# Editing a minibinder against a Pseudomonadota glycosyltransferase

The target was a glycosyltransferase from Pseudomonadota, possibly a single domain of it.

Target sequence: MSIASKHVCILMGIKNGESYLGEQLQSIQAQTHRNWSLVASDDGSSDRSVDVVRQFVNSCGSPVAIRSGPRAGFSANFMSLARSKDWHADYFAFSDQDDIWYADKLDRAVRRLESISQD

Starting binder sequence: GKKFEKNLEKLIKELKDIVKSGNYSKKEIKQIIDIIKFYIILKSKGKAKKAEELLEELEKIKDKVNN

In silico complex, binder last:
């Protein structure tokens, strides 16, 4: 059974990350695990963060959505994404806006989770 | 590091408050737990023992919710 067929919905919290987001998003686009989608939750940025994500939506070729977060800090933003009934996937992966992923990050994580669930 | 550990501590505290409140469905709580577990897996980078302990704690919470 193919690991590649598993859908990962990436949940990303955003706050004033214009200096970090471009590289983070490029590292997500570069993932060897290609069946991913992204939801970016903007927790009240005052910089160009939302514009950076919008440009990524237009160029990346994968489903990307942008929404407004609760404007109440990291953990509230995380929980608002984690509780949502709007997203459906085999796995949900939370991404910080400033933690560049090596190209095999998702593949390794999915393989680890699949080995746990099948054993 | 320290930022991830503090963030995780806050997330686990909020999860426990959510479970205690009784205001959320079993499905919602299980989803939150699974997302926190995956977050730990993505960040752990081979610190498997510490990560395994946290994953076991989350699994115990998930089992308690099922009962």
């Amino acid at each position: 059974m193919s690991i590649a067929s598993k859908h990962v919905c990436i949940l990303m919290g955003i706050k004033n990350g214009e200096s970090y987001l471009g590289e983070q998003l490029q590292s997500i686009q570069a993932q060897t695990h290609r069946n991913w989608s992204l939801v970016a939750s903007d927790d009240g940025s005052s910089d160009r963060s939302v514009d950076v994500v919008r440009q990524f939506v237009n160029s990346c070729g994968s489903p990307v959505a942008i929404r407004s977060g609760p404007r109440a800090g990291f953990s509230a933003n995380f929980m608002s994404l984690a509780r949502s009934k709007d997203w459906h996937a085999d796995y949900f992966a939370f991404s910080d806006q400033d933690d560049i992923w090596y190209a095999d990050k998702l593949d390794r994580a999915v393989r680890r989770l699949e080995s746990i669930s099948q054993d | 590091g320290k930022k991830f550990e503090k963030n995780l501590e806050k997330l686990i505290k909020e999860l426990k408050d959510i479970v205690k409140s009784g205001n959320y469905s079993k499905k919602e709580i299980k989803q939150i737990i699974d997302i926190i577990k995956f977050y730990i897996i993505l960040k752990s980078k081979g610190k498997a023992k510490k990560a395994e302990e946290l994953l076991e704690e989350l699994e115990k919470i998930k089992d308690k919710v099922n009962n």

All structures and binding effects below were computed predictions, not measurements.

## 1. I35W+F38S

Built from the starting design, the I35W+F38S variant was predicted to bind much more weakly. In the binder's second helix, I35 had rested against target L11, F78, A82 and F92, and F38 against target Y91, F92, A93, A109 and L113. The variant could not be placed reliably, perhaps because tryptophan crowded this hydrophobic surface while serine left it uncovered.

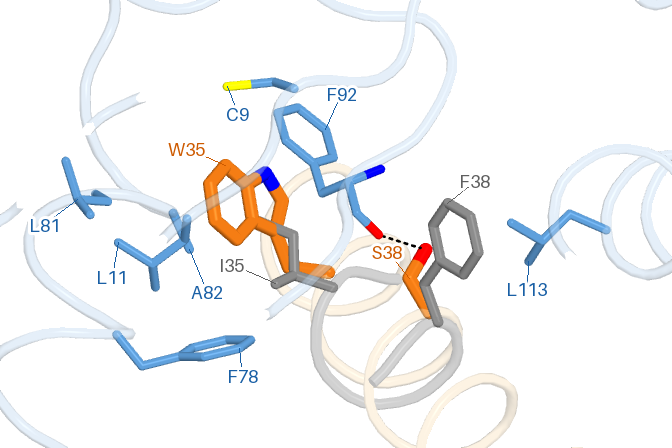
I35W+F38S near target F78, A82, F92 and L113, with old side chains gray, new ones orange and target residues blue. The close-ups each come from a single predicted structure, whose polar contacts are dashed; the text counts only contacts that most of the models share.

## 2. E28M+Q31F+F38V

E28M+Q31F+F38V, in the second helix, disfavored predicted binding. Binder position 28 shifted from target K85 to R83, and V38 no longer reached target Y91 or A109. Binder F31 could not reproduce glutamine's hydrogen bonds to the backbone of target A82 and S84. Any of these changes could have contributed.

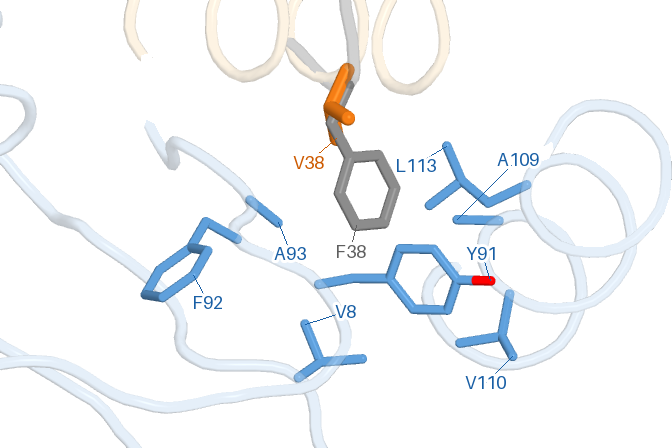
F38V among target Y91, F92, A93, A109 and L113.

## 3. K3R+E28L

Applied to the parent, K3R+E28L strongly disfavored modeled binding. Binder K3, in the first helix, had formed a salt bridge with target D98, and binder E28 had lain against target K85. Arginine kept the positive charge and leucine removed a negative one, but with no dependable model of the complex, the cause stayed unclear.

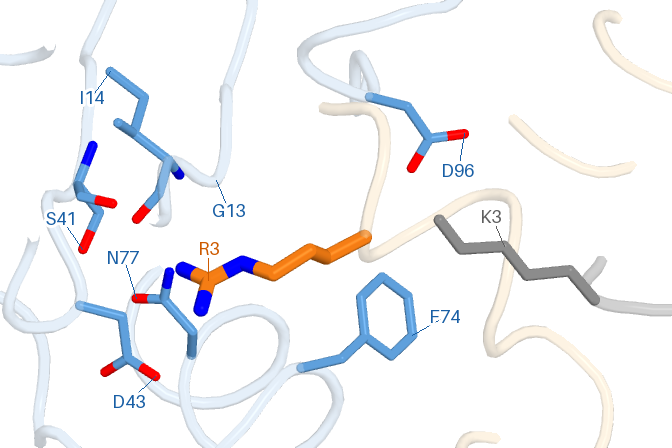
K3R, overlaid on the parent's pose, near target D43, F74 and D96.

## 4. Q31F+L42F

For Q31F+L42F, the predicted consequence was a large loss of binding. Binder L42, late in the second helix, had fitted against target A93, W101 and K105. The variant's position was uncertain. A rigid ring may have suited that recess poorly, although Q31F also removed hydrogen-bonding groups.

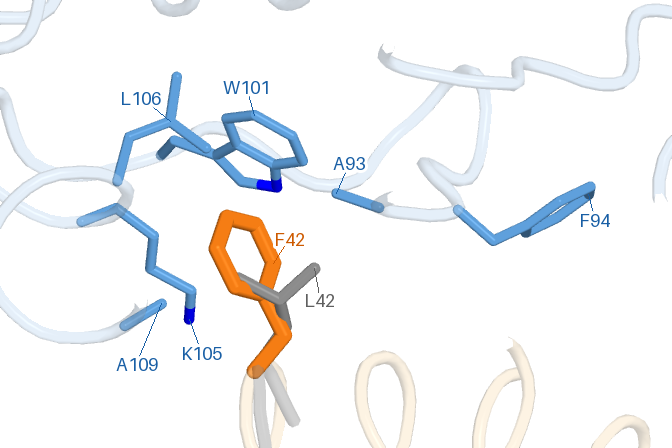
L42F beside target A93, W101 and K105.

## 5. Y24S+Q31R+L55H

The Y24S+Q31R+L55H variant was predicted to bind about as well as the parent, which was retained. In the binder's first loop, S24 still hydrogen-bonded to target R83, and binder R31 preserved the bonds to the backbone of target A82 and S84. The third-helix edit L55H gave up only a marginal contact with target R112.

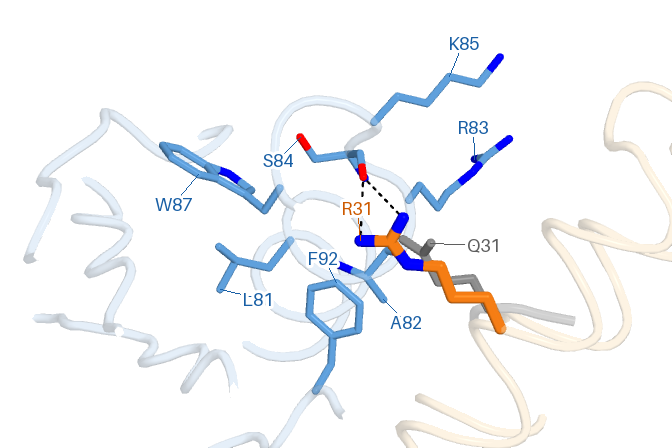
Q31R near target A82, S84 and F92.

## 6. L11F+I18W

L11F+I18W, in the first helix, greatly weakened computed binding. Binder F11 gained target F94 but left S75 and M79, while W18 leaned on target M79 and R83. Binder Y39 lost target F74 and F78, suggesting that the added bulk disturbed neighboring packing.

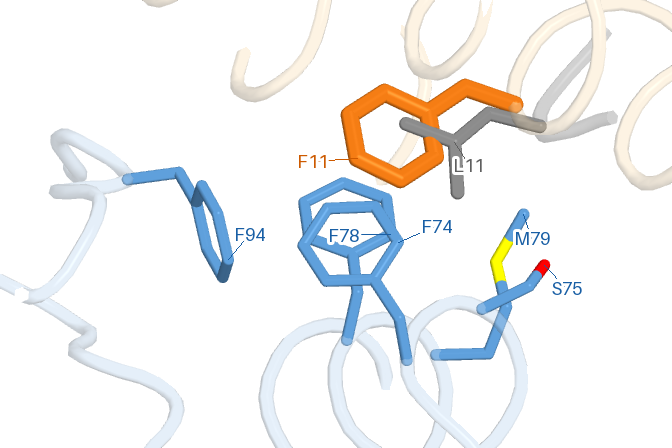
L11F among target F74, S75, F78, M79 and F94.

## 7. F38I+Y39A

Applied to the parent, F38I+Y39A was expected to impair binding severely. Binder Y39 had covered target F74, F78 and F94 and hydrogen-bonded to D96, whereas alanine only grazed F94. Binder I38 retained just target L113. Together, the edits probably hollowed out the center of the interface.

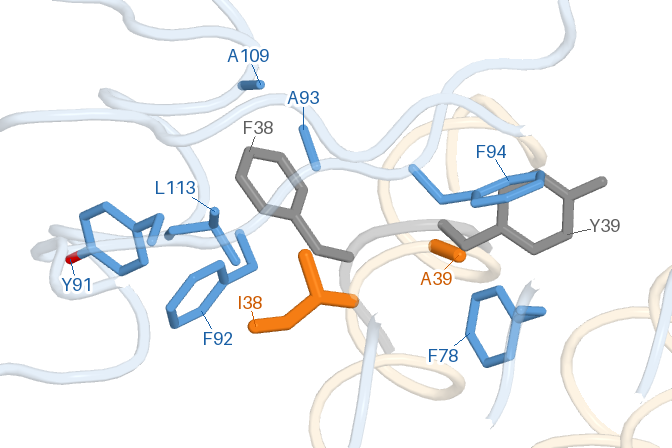
F38I+Y39A facing target F78, F92, F94 and L113.

## 8. I32T+L42Y

I32T+L42Y brought a large predicted loss of binding, and no credible bound arrangement emerged. In the second helix, binder I32 had contacted target M79, A82 and R83, and threonine offered less nonpolar surface. Tyrosine again put a ring at binder position 42, possibly crowding target W101 and K105.

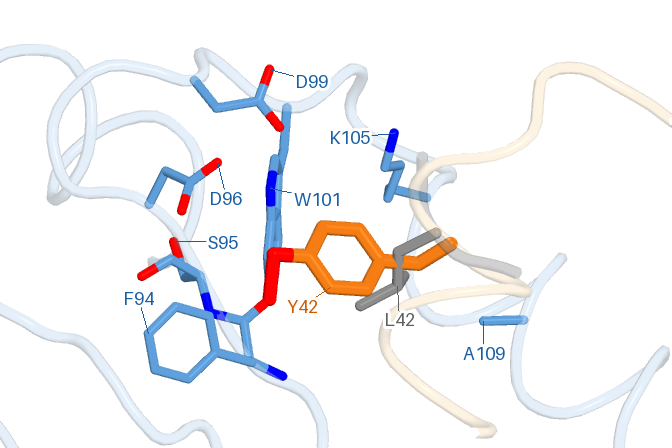
L42Y near target D96, W101 and K105.

## 9. L11V+L15M

The L11V+L15M variant was modeled as a far weaker binder than the parent. Binder V11 held target F78 but lost F74, S75 and M79, while M15, a helical turn away, remained at the fringe of target M79. Valine was probably too short to fill leucine's space.

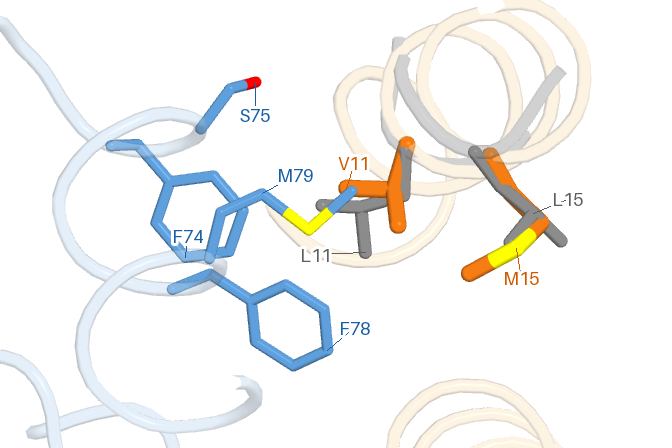
L11V+L15M opposite target F74, S75, F78 and M79.

## 10. L11I+I36W+I41M

L11I+I36W+I41M strongly disfavored predicted binding. All the edits were hydrophobic but changed the shape of contacting side chains: binder L11 and I36 had met target F78, and binder I41 had met target A109, R112 and L113. Without a trustworthy complex, no single edit could be blamed.

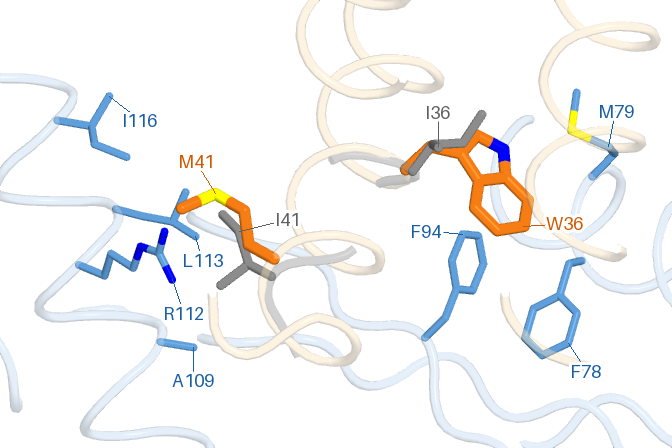
I36W+I41M near target F78, A109, R112 and L113.

## 11. I35T+F38L

Applied to the parent, I35T+F38L favored predicted binding, and this variant became the new parent. Binder T35 lay against target strand residues F92 and F94, and L38 kept target A93, A109 and L113. Binder E28 gained a salt bridge with target K85 and binder K37 reached target L113, although binder Q31 lost its hydrogen bonds to the target backbone. The smaller pair may have let the second helix seat more comfortably.

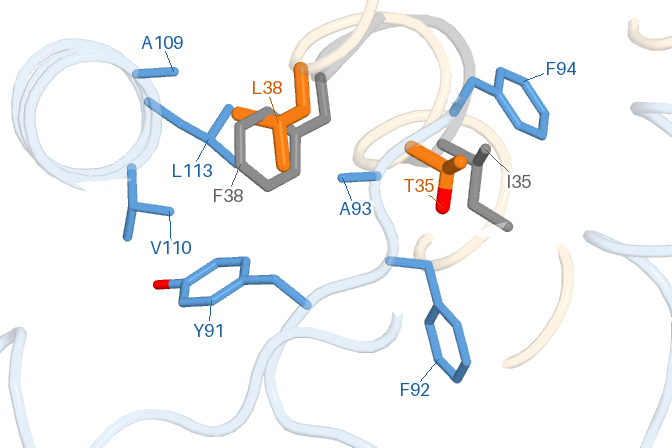
I35T+F38L against target F92, A93, F94, A109 and L113.

## 12. E14V+E28Q

E14V+E28Q made no clear difference to computed binding and was not carried forward. In the first helix, binder V14 kept glutamate's contact with target M79. Binder Q28 traded the salt bridge with target K85 for a hydrogen bond to the backbone of target R83, which may have compensated.

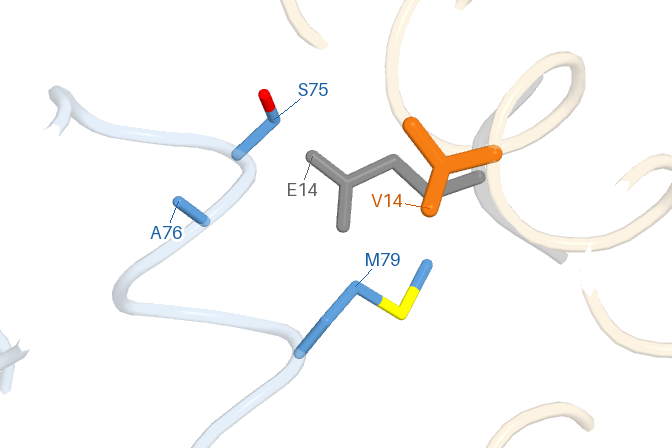
E14V beside target S75, A76 and M79.

## 13. I18E+D34W+L38A

The I18E+D34W+L38A variant was predicted to be a weaker binder than the parent. Binder E18 formed a salt bridge with target R83, and W34, in the second helix, spread over target Y91, L113 and I116. However, binder A38 lost target A93 and A109, and binder T35 left target F92 and F94. The peripheral gains apparently did not offset the central losses.

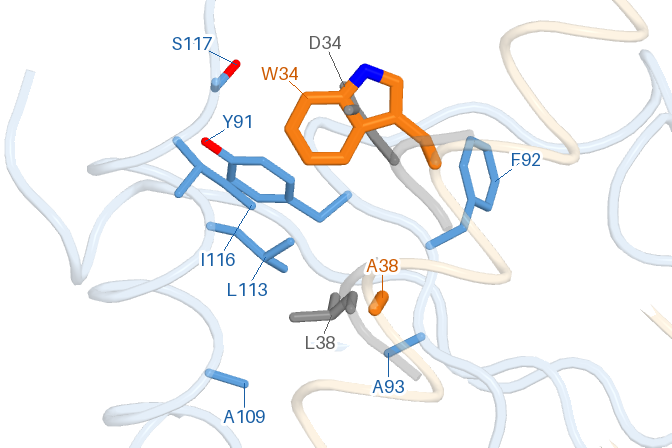
D34W+L38A near target Y91, A93, A109, L113 and I116.

## 14. N7K+I18M+D34S

N7K+I18M+D34S favored modeled binding, and the variant replaced the parent. In the first helix, binder K7 kept asparagine's contact with target F74 and added a salt bridge to target D96. Binder M18 stayed against target R83, and S34 remained marginal. Lysine plausibly suited this site, where an aromatic ring adjoins an acidic loop, but its effect was not isolated.

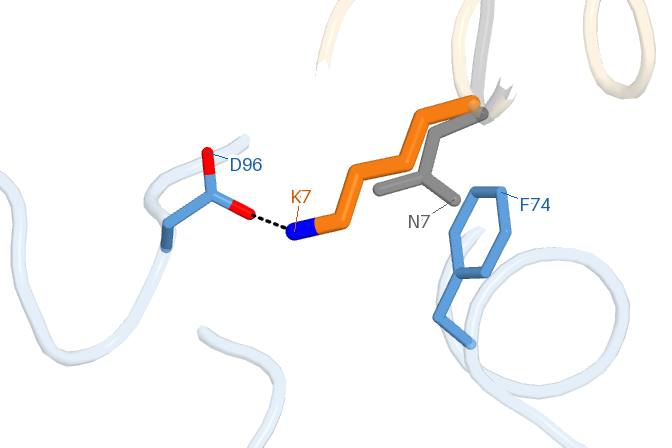
N7K beside target F74 and D96.

## 15. K16R+G46E

Applied to the parent, K16R+G46E was neutral for predicted binding and was not adopted. Binder position 16 stayed clear of the target. Binder E46, in the loop after the second helix, formed a salt bridge with target R108, while binder Q31 lost its backbone hydrogen bond to target A82. The changes may have canceled out.

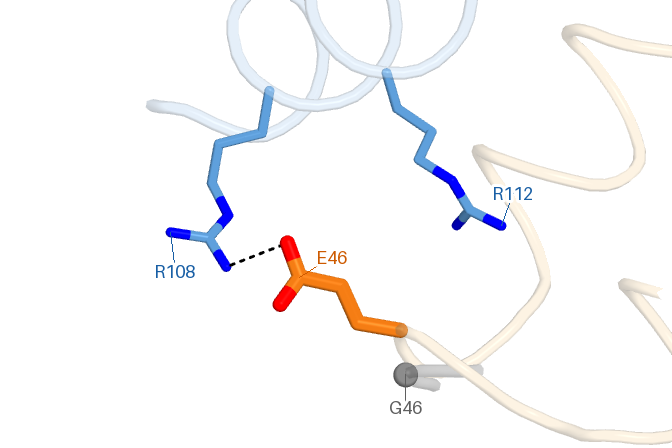
G46E near target R108 and R112.

## 16. Y24S+K43Q+K47R

The expected consequence of Y24S+K43Q+K47R was a loss of binding. At the end of the second helix, binder K43 had formed salt bridges with target D96 and D99, whereas glutamine only hydrogen-bonded to D99. Y24S had been tolerated in variant 5, and binder loop residue K47 had merely brushed target R112, so the missing charge was the likeliest cause.

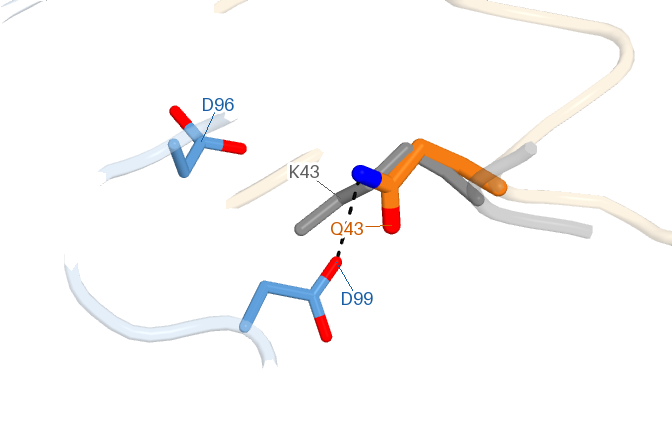
K43Q facing target D96 and D99.

## 17. E28Y+I41E+E52Q

The E28Y+I41E+E52Q variant was predicted to bind far more weakly than the parent. Binder E41 paired with target R112 but gave up isoleucine's contacts with A109 and L113. Binder Y28 and third-helix Q52 lost the salt bridges to target K85 and R112, respectively. A charge beside the hydrophobic patch probably compounded those losses.

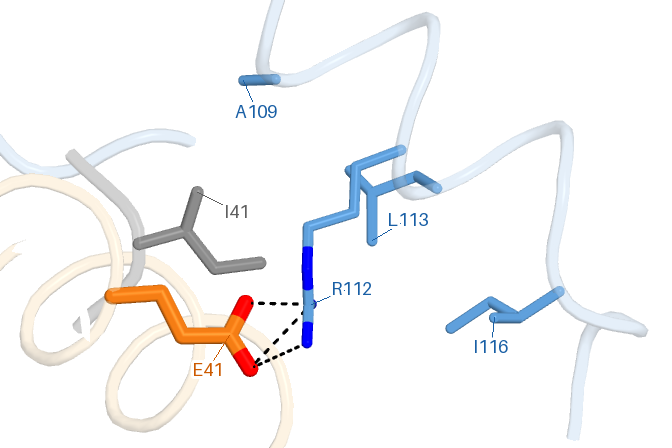
I41E near target A109, R112 and L113.

## 18. K3F+L38N

K3F+L38N disfavored computed binding. Binder K3 had only skimmed target D98 in this parent, and phenylalanine made no lasting contact. Binder N38 hydrogen-bonded to the backbone of target F92 but lost A93 and A109, suggesting that an amide was a poor substitute for leucine in this nonpolar site.

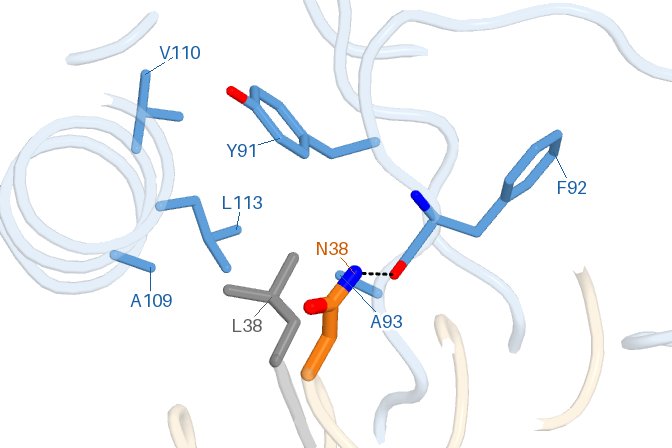
L38N among target F92, A93, A109 and L113.

## 19. E14D+Q31R+K62R

Applied to the parent, E14D+Q31R+K62R left predicted binding about the same and was not kept. Binder D14 retained the hydrogen bond to target S75 but lost M79. Binder R31 bonded to the backbone of target S84 and W87 instead of A82, apparently an even exchange. The third-helix edit K62R removed only faint contacts with target Q118 and D119.

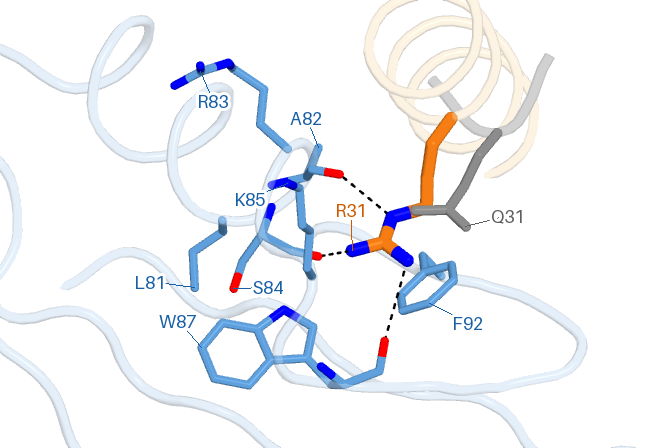
Q31R near target A82, S84, W87 and F92.

## Final design and target preferences

The best design was variant 14, carrying N7K+I18M+D34S+I35T+F38L. It was predicted to bind far better than the starting design, and its interface was modeled with confidence.

Final binder sequence: GKKFEKKLEKLIKELKDMVKSGNYSKKEIKQIISTIKLYIILKSKGKAKKAEELLEELEKIKDKVNN

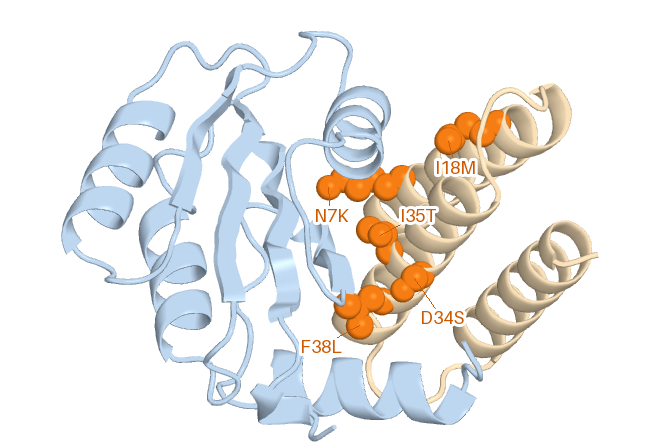
The final complex, with the target pale blue, the binder pale orange and side chains that differ from the start as orange spheres.

Because edits always came in groups, preferences at single positions remained inferences. The predictions favored a closely fitted hydrophobic center: binder L11 against target F78 and M79, L38 against target A93, A109 and L113, and L42 against target W101 and K105. Binder Y39 covered target F78 and F94 and hydrogen-bonded to D96. Binder I32 and I41 flanked this center, and the small T35 suited it alongside L38.

Around the center, the predictions favored complementary charges: binder K7 and K43 toward the target's acidic D96–D99 loop, and binder E52 toward target R112. Binder position 31 accepted glutamine or arginine, both able to donate hydrogen bonds to the target backbone, and positions 14, 24 and 28 tolerated some variation.

The predictions disfavored variants with rings at binder positions 11, 31, 35 or 42, beta-branched residues at 11 or 38, small or polar residues at 38, alanine at 39, or a charge at 41. New contacts at the rim did not make up for lost central packing.